Student: The target is a DUF3127 domain-containing protein: MDNEIKIKGTVAVLCPLRQGRSKSTGALWQSQVFVLDTGGRFPCKVPIKLFGEAVEKFPLRLGQEVTAYIDLDGREYNGVWYSEIKAWKIEYSTGAAQA

The starting nanobody, numbered sequentially along its chain, is: QVQLQESGGGLVQAGGSLRLSCAASGRIIYISAIGWFRQAPGKEREFVATVSWLGGEIVYADFVKGRFTLSRDNAKNMVYLQMNSLKPEDTAVYYCGAKRYTDNEDLPPEFEYWGQGTQVTVSS

Predicted complex (target, then binder):
Amino acid sequence: MDNEIKIKGTVAVLCPLRQGRSKSTGALWQSQVFVLDTGGRFPCKVPIKLFGEAVEKFPLRLGQEVTAYIDLDGREYNGVWYSEIKAWKIEYSTGAAQA
Amino acid sequence: QVQLQESGGGLVQAGGSLRLSCAASGRIIYISAIGWFRQAPGKEREFVATVSWLGGEIVYADFVKGRFTLSRDNAKNMVYLQMNSLKPEDTAVYYCGAKRYTDNEDLPPEFEYWGQGTQVTVSS
Repeated sequence: MDNEIKIKGTVAVLCPLRQGRSKSTGALWQSQVFVLDTGGRFPCKVPIKLFGEAVEKFPLRLGQEVTAYIDLDGREYNGVWYSEIKAWKIEYSTGAAQA
Repeated sequence: QVQLQESGGGLVQAGGSLRLSCAASGRIIYISAIGWFRQAPGKEREFVATVSWLGGEIVYADFVKGRFTLSRDNAKNMVYLQMNSLKPEDTAVYYCGAKRYTDNEDLPPEFEYWGQGTQVTVSS
């Protein structure tokens, strides 16, 4: 069953692009974190990652209201679980924004 | 969150050719590389070839020696392995594997998504 998780909010922080090449495999990677402020009575600041081609496909600006379609996922390594919020789609509230 | 489906396996005489296909679906935007691996009975899974999504770099295992060619169709999220000059020692189940992006240096990158495999049998 496909259950889409989405968060609507305002882009409060745009972190710098990170990029490199995996030392173990040589594969190129890039990522960008943005923080959504959900607003309302009990606001949350939610850091969300864009990976790879998503960084260029979904340009963002500070103050922009968007709906992020996300996956909550994780990895285990040496008995430790690392969690991650990542987006696979961004919808723009007041029309498409191109950075 | 990614599904992989292999096809194109079968029985072929030594010296023959086969073309394997891997169809990827789901959250493809998270995937940094797709590759082919193989496993013969009683042996560990063995790397064959991989392509990186950013940059498009292709890497082959040494035993391939130009006999196999990996290609991709980005529009269809397909990866192909053209296998030529097949030998009986190429007999194995061939798996398509996918690796997701990471920017955490403490996490080793690994192939984590696997198809169910397609049997390749090369007869003498």

Tutor: All structures and binding effects here come from computation rather than measurement.

Student: What does the binder mutant I29M/R100H/D103N do?

Tutor: In CDR1, I29 rests against the target's A54 and W88. In CDR3, R100 forms a salt bridge with target D73, and D103 with R18 and K49. The mutant is predicted to impair binding severely. No reliable pose emerges, so lost charge pairing is only a plausible explanation. The start remains the running best.

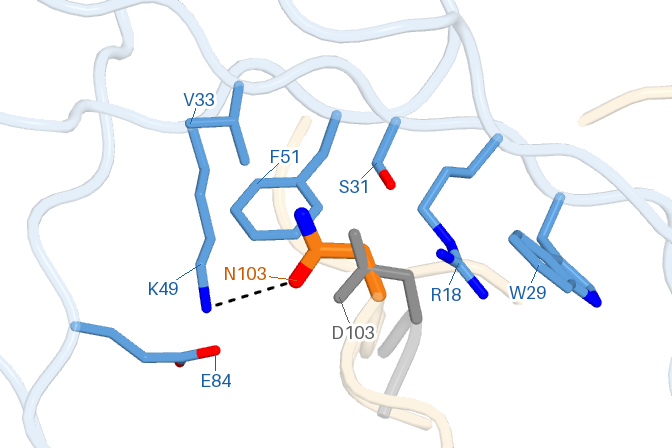
D103N near target R18, K49 and F51, with the old side chain gray, the new one orange and target residues blue. The close-ups each come from a single predicted structure, whose polar contacts are dashed; a bond that most other predictions lack is treated as absent in the text.

Student: What about A33V/G55D?

Tutor: A33 in CDR1 has no steady target contact, while G55 in CDR2 grazes target L28. The pair is predicted to improve binding and becomes the running best. V33 brushes the target's T25 and A27, and D55 lies against L28 and forms a salt bridge with R21. That charge pair probably helps, though neither substitution is tested alone.

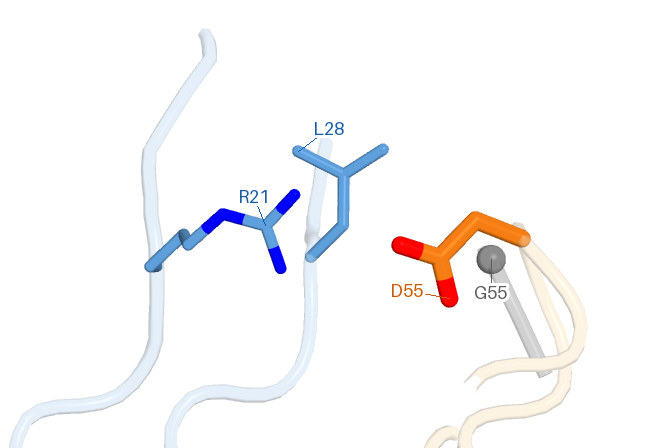
G55D beside target R21 and L28.

Student: And adding Y30F/W53I/T102N?

Tutor: Y30 in CDR1 sits against target D71, K86, A87 and W88, hydrogen-bonding to D71 and the K86 backbone. W53 in CDR2 skims target E53, and T102 in CDR3 skims W29, F51 and R75. Binding is predicted to improve, so all three carry forward. F30 keeps the packing without the hydrogen bonds, I53 stays peripheral, and N102 hydrogen-bonds to target R75. The ring at 30 may matter more than its hydroxyl.

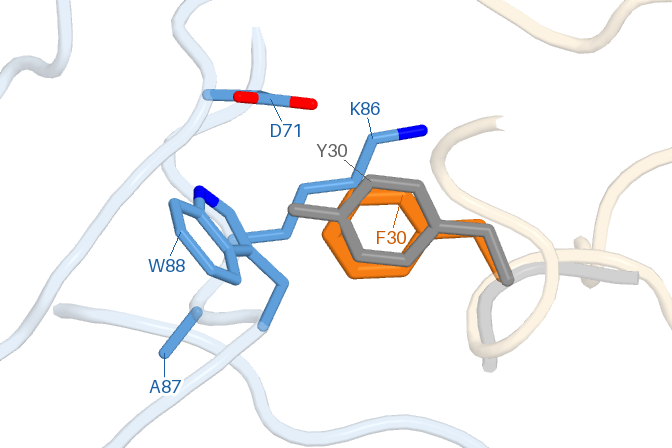
Y30F among target D71, K86, A87 and W88.

Student: How does F30W/E57D fare?

Tutor: F30 occupies that W88 patch, and E57 in CDR2 pairs with target R21. This mutant is predicted to impair binding. W30 adds contact with target F51 and a hydrogen bond to D71, but D57 loses its salt bridge. Aspartate may be too short, or tryptophan awkwardly large.

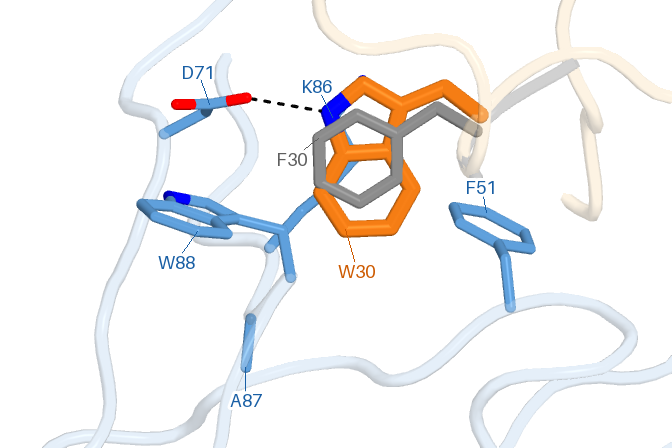
F30W with target F51, D71, K86 and W88.

Student: What happens with L54V/Y113S?

Tutor: L54 in CDR2 touches target L28, W29, Q30, G52 and E53, while Y113 in CDR3 just reaches D73. Predicted binding is greatly impaired. V54 retains only L28, S113 has no steady partner, and both binder salt bridges to R21 disappear. Leucine's reach may help seat the whole CDR2 loop.

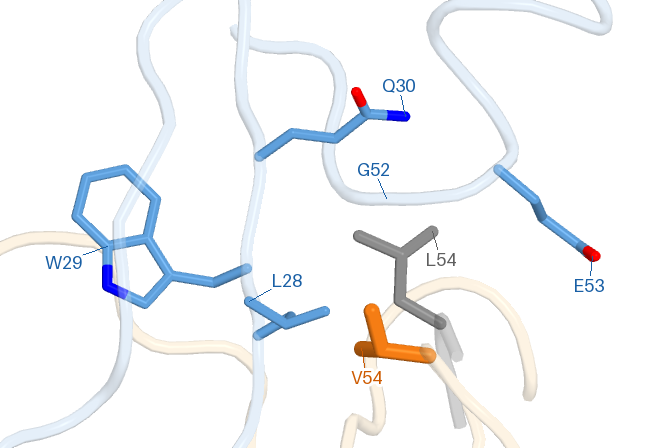
L54V near target L28, W29, Q30, G52 and E53.

Student: And Y101E/L107V, both in CDR3?

Tutor: Y101 lies against target W29, F51 and G52, and L107 against R75, Y77 and Y82. The substitutions are predicted to impair binding. V107 keeps its neighbours, but E101 holds only F51, and binder E112 loses its salt bridge to R75. A carboxylate is probably a poor replacement for a ring on this aromatic surface.

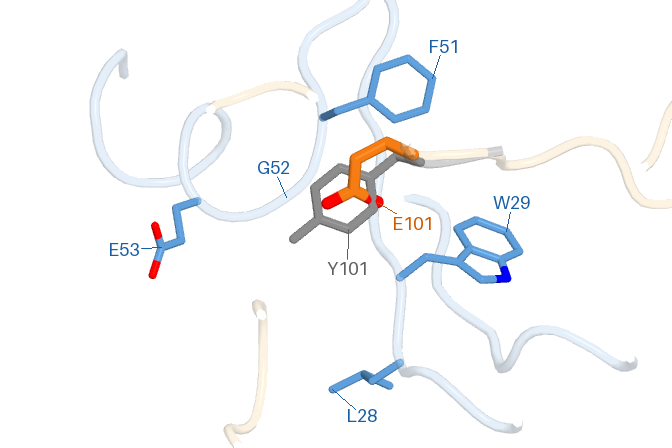
Y101E beside target W29, F51 and G52.

Student: What does F30S/N102S/E112D do?

Tutor: F30 covers the target's W88 patch, while N102 and E112 in CDR3 both engage target R75. Shortening all three is predicted to impair binding. S30 and D112 have no steady contacts, and S102 only faint ones. Lost packing and lost polar bonds could both contribute.

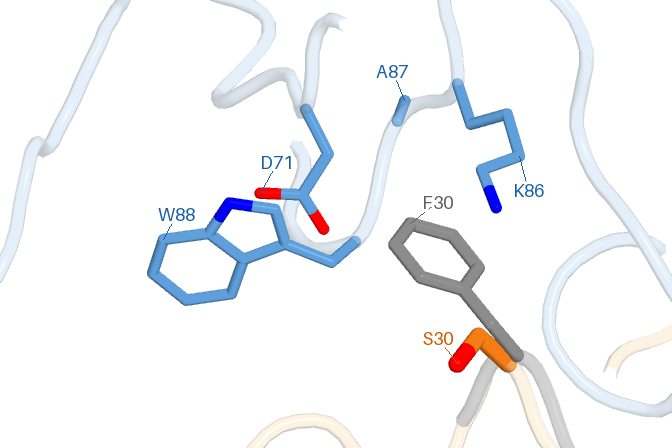
F30S with target D71, K86, A87 and W88.

Student: How about Y101F/D103N/L107F?

Tutor: Y101 and L107 sit on their aromatic patches, and D103 bridges target R18 and K49. A large impairment of binding is predicted. Both phenylalanines preserve the old contacts, whereas N103 keeps a hydrogen bond to target S31 but loses both salt bridges. That points toward the missing charge, without isolating it.

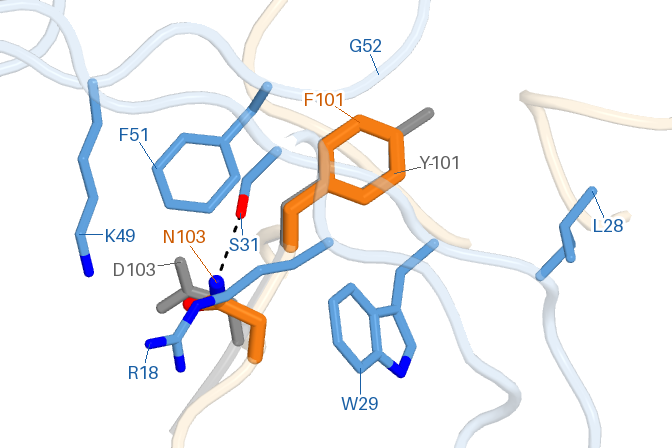
D103N and Y101F among target R18, W29, S31, K49 and F51.

Student: What follows from K99L/N102T?

Tutor: In the running best, K99 in CDR3 hydrogen-bonds to target S22 and S24, and N102 to R75. The mutant is predicted to impair binding. L99 only grazes target T25, T102 loses the hydrogen bond, and binder E112 parts from R75. Any of these polar losses might matter.

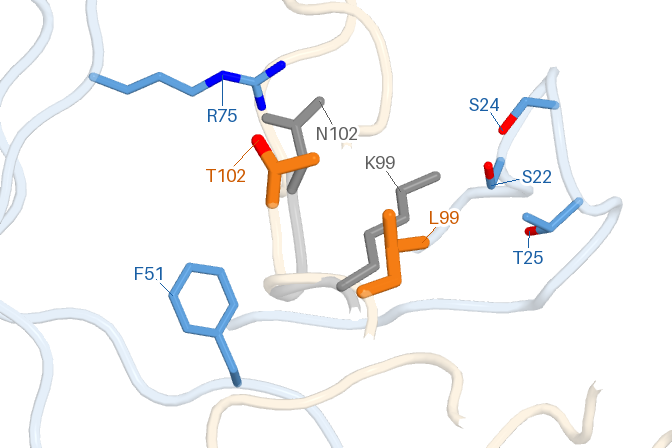
N102T and K99L near target S22, S24, T25 and R75.

Student: And K99I/L107I?

Tutor: K99 again starts with those two serine bonds, and L107 with target R75, Y77 and Y82. This pair is predicted to improve binding and joins the running best. I99 merely brushes target T25, and I107 keeps the same neighbours. Elsewhere, binder S52 gains a hydrogen bond to the target's L28 backbone, and the Y101 backbone gains one to R75. The beta-branched side chains may settle CDR3 favorably. Lysine's bonds look dispensable, which casts suspicion on N102T in the previous mutant.

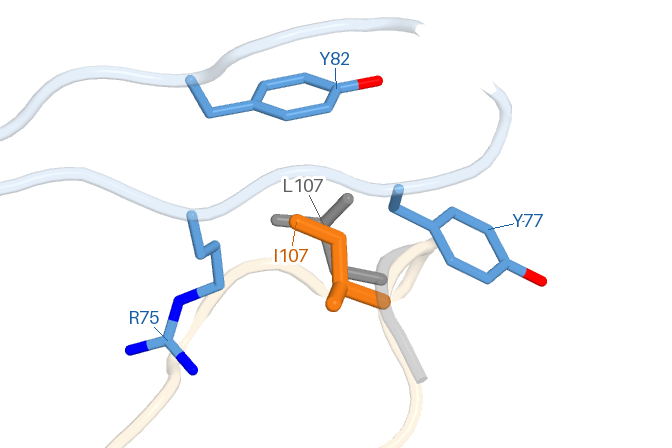
L107I against target R75, Y77 and Y82.

Student: What about E57D/Y101W?

Tutor: E57 pairs with target R21, and Y101 covers W29, F51 and G52. Together the substitutions are predicted to impair binding. W101 retains those contacts, but D57 loses R21, and binder S52 loses its new hydrogen bond. Both mutants containing E57D drop the same salt bridge, suggesting that glutamate's extra length matters.

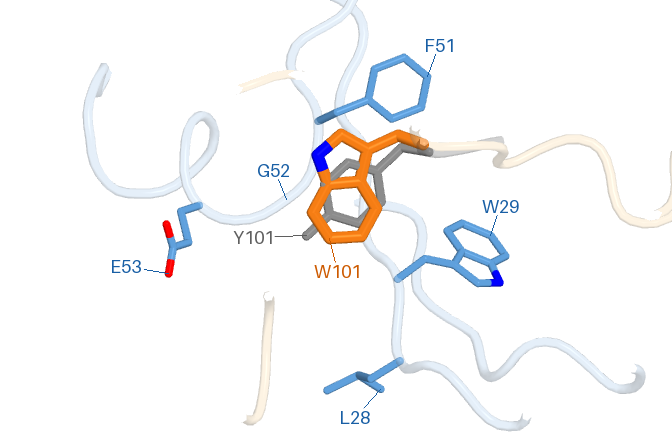
Y101W beside target W29, F51 and G52.

Student: How does D55G/R100W compare?

Tutor: D55 pairs with target R21. R100 pairs with target D73 and hydrogen-bonds to the G74 backbone, although it lies near the positive R75 and K86. The prediction is impaired binding. G55 scarcely reaches target L28, and W100 touches only K86. Losing two salt bridges apparently outweighs any relief from repulsion.

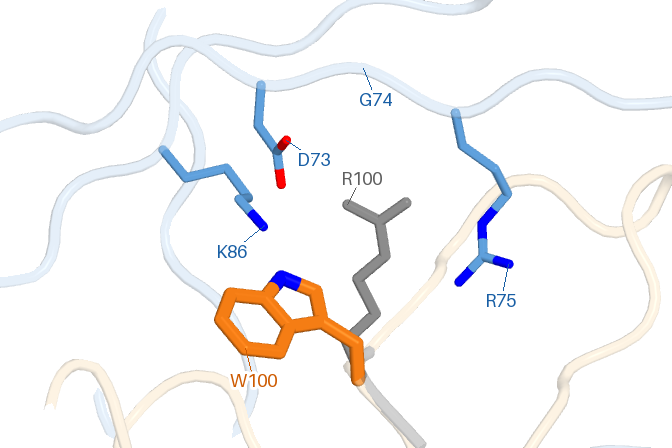
R100W near target D73, G74, R75 and K86.

Student: And F30E/Y101V?

Tutor: These binder rings cover the target's W88 and W29 patches, respectively. Replacing both is predicted to impair binding sharply. E30 gains a salt bridge to target K86, but leaves W88 and sits near the acidic D71 and D73. V101 loses target W29 and G52. One new charge pair probably cannot offset the repulsion and lost packing.

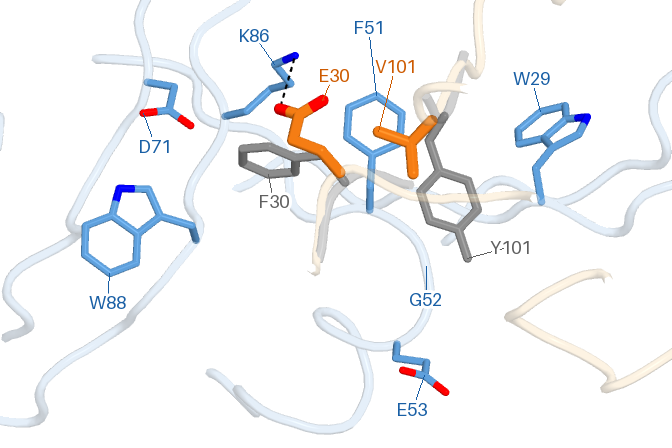
F30E and Y101V with target W29, F51, D71, K86 and W88.

Student: What does F30Y/D103M do?

Tutor: F30 rests on the W88 patch, and D103 engages target R18, S31 and K49. Binding is predicted to be greatly impaired. Y30 regains its original hydrogen bonds, while M103 lies against target K49, F51 and E84 without salt bridges. Binder E105 picks up R18, but that seemingly cannot replace the charge at 103.

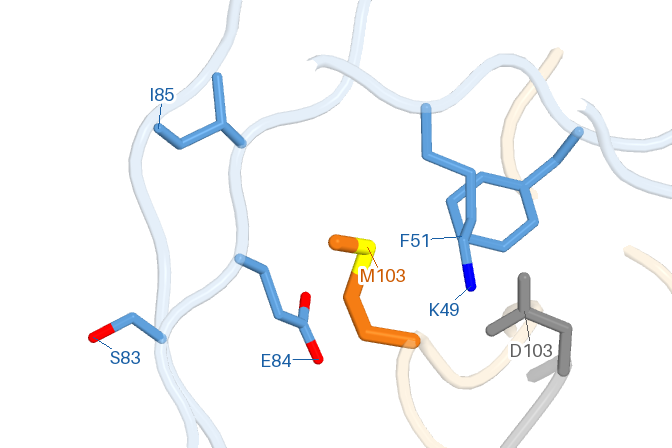
D103M near target K49, F51 and E84, with the old binder laid onto the new pose.

Student: How about R27S/Y101N?

Tutor: R27 in CDR1 pairs with target D71 and leans on W88, while Y101 covers W29, F51 and G52. This mutant is predicted to impair binding heavily. S27 makes only a hydrogen bond to D71, and N101 loses W29 and G52. Small polar side chains probably leave too much of both patches uncovered.

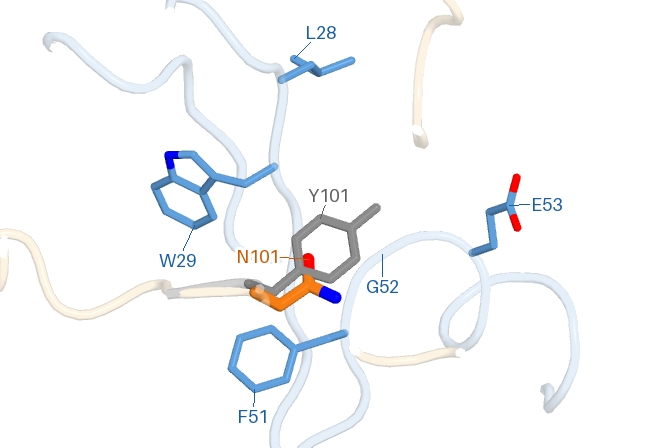
Y101N beside target W29, F51 and G52.

Student: And D103L/N104D/P108Y?

Tutor: Within CDR3, D103 bridges target R18 and K49, N104 skims Y82, and P108 rests on Y77. The combination is predicted to impair binding severely. L103 now contacts target R75 and E84, D104 has no steady partner, and Y108 just brushes S24. The loop seems to shift, perhaps through losing both its charged anchor and proline's rigidity.

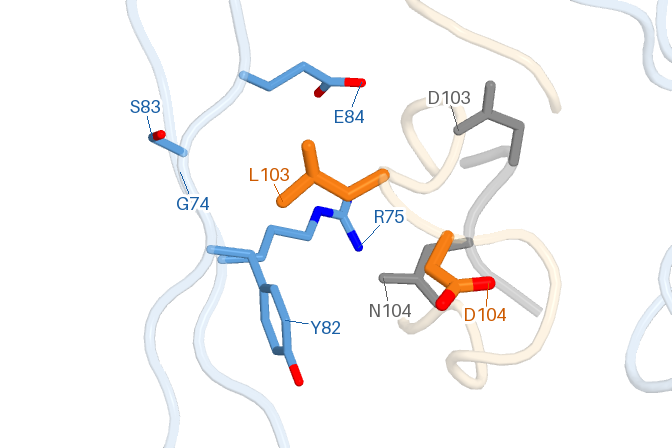
D103L and N104D near target R75, Y82 and E84, with the old binder laid onto the new pose.

Student: Which design is best overall?

Tutor: The one carrying Y30F/A33V/W53I/G55D/K99I/T102N/L107I. These substitutions are predicted to improve binding greatly over the start, with a confidently modelled interface. Its sequence is: QVQLQESGGGLVQAGGSLRLSCAASGRIIFISVIGWFRQAPGKEREFVATVSILDGEIVYADFVKGRFTLSRDNAKNMVYLQMNSLKPEDTAVYYCGAIRYNDNEDIPPEFEYWGQGTQVTVSS

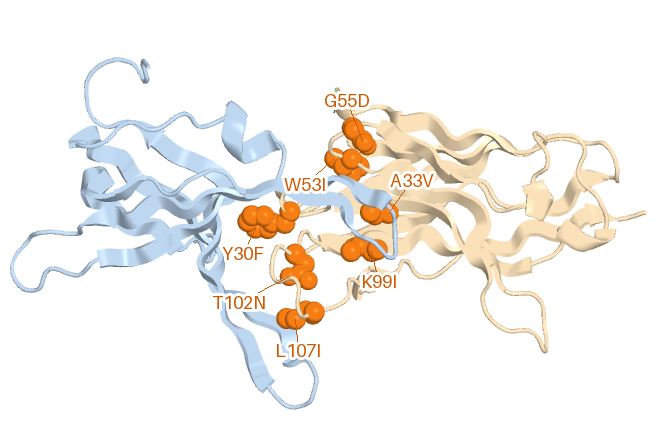
The final complex, with the target pale blue, the binder pale orange and side chains that differ from the start as orange spheres.

Student: So what does this target want from a binder?

Tutor: Because substitutions come in groups, individual roles remain inferences. The predictions favor aspartate at binder position 103, between target R18 and K49, since every mutant replacing it fares far worse. They also favor binder D55 and E57 facing R21, R27 facing D71, R100 facing D73, and E112 facing R75.

For packing, they favor phenylalanine at binder position 30 against target W88, tyrosine at 101 against W29 and F51, and leucine at 54 beside L28 and W29. The isoleucine pair at 99 and 107 suits CDR3, as does asparagine at 102 beside target R75. They argue against neutralizing position 103, shortening 54 or 57, and trading the rings at 30 and 101 for small or charged side chains.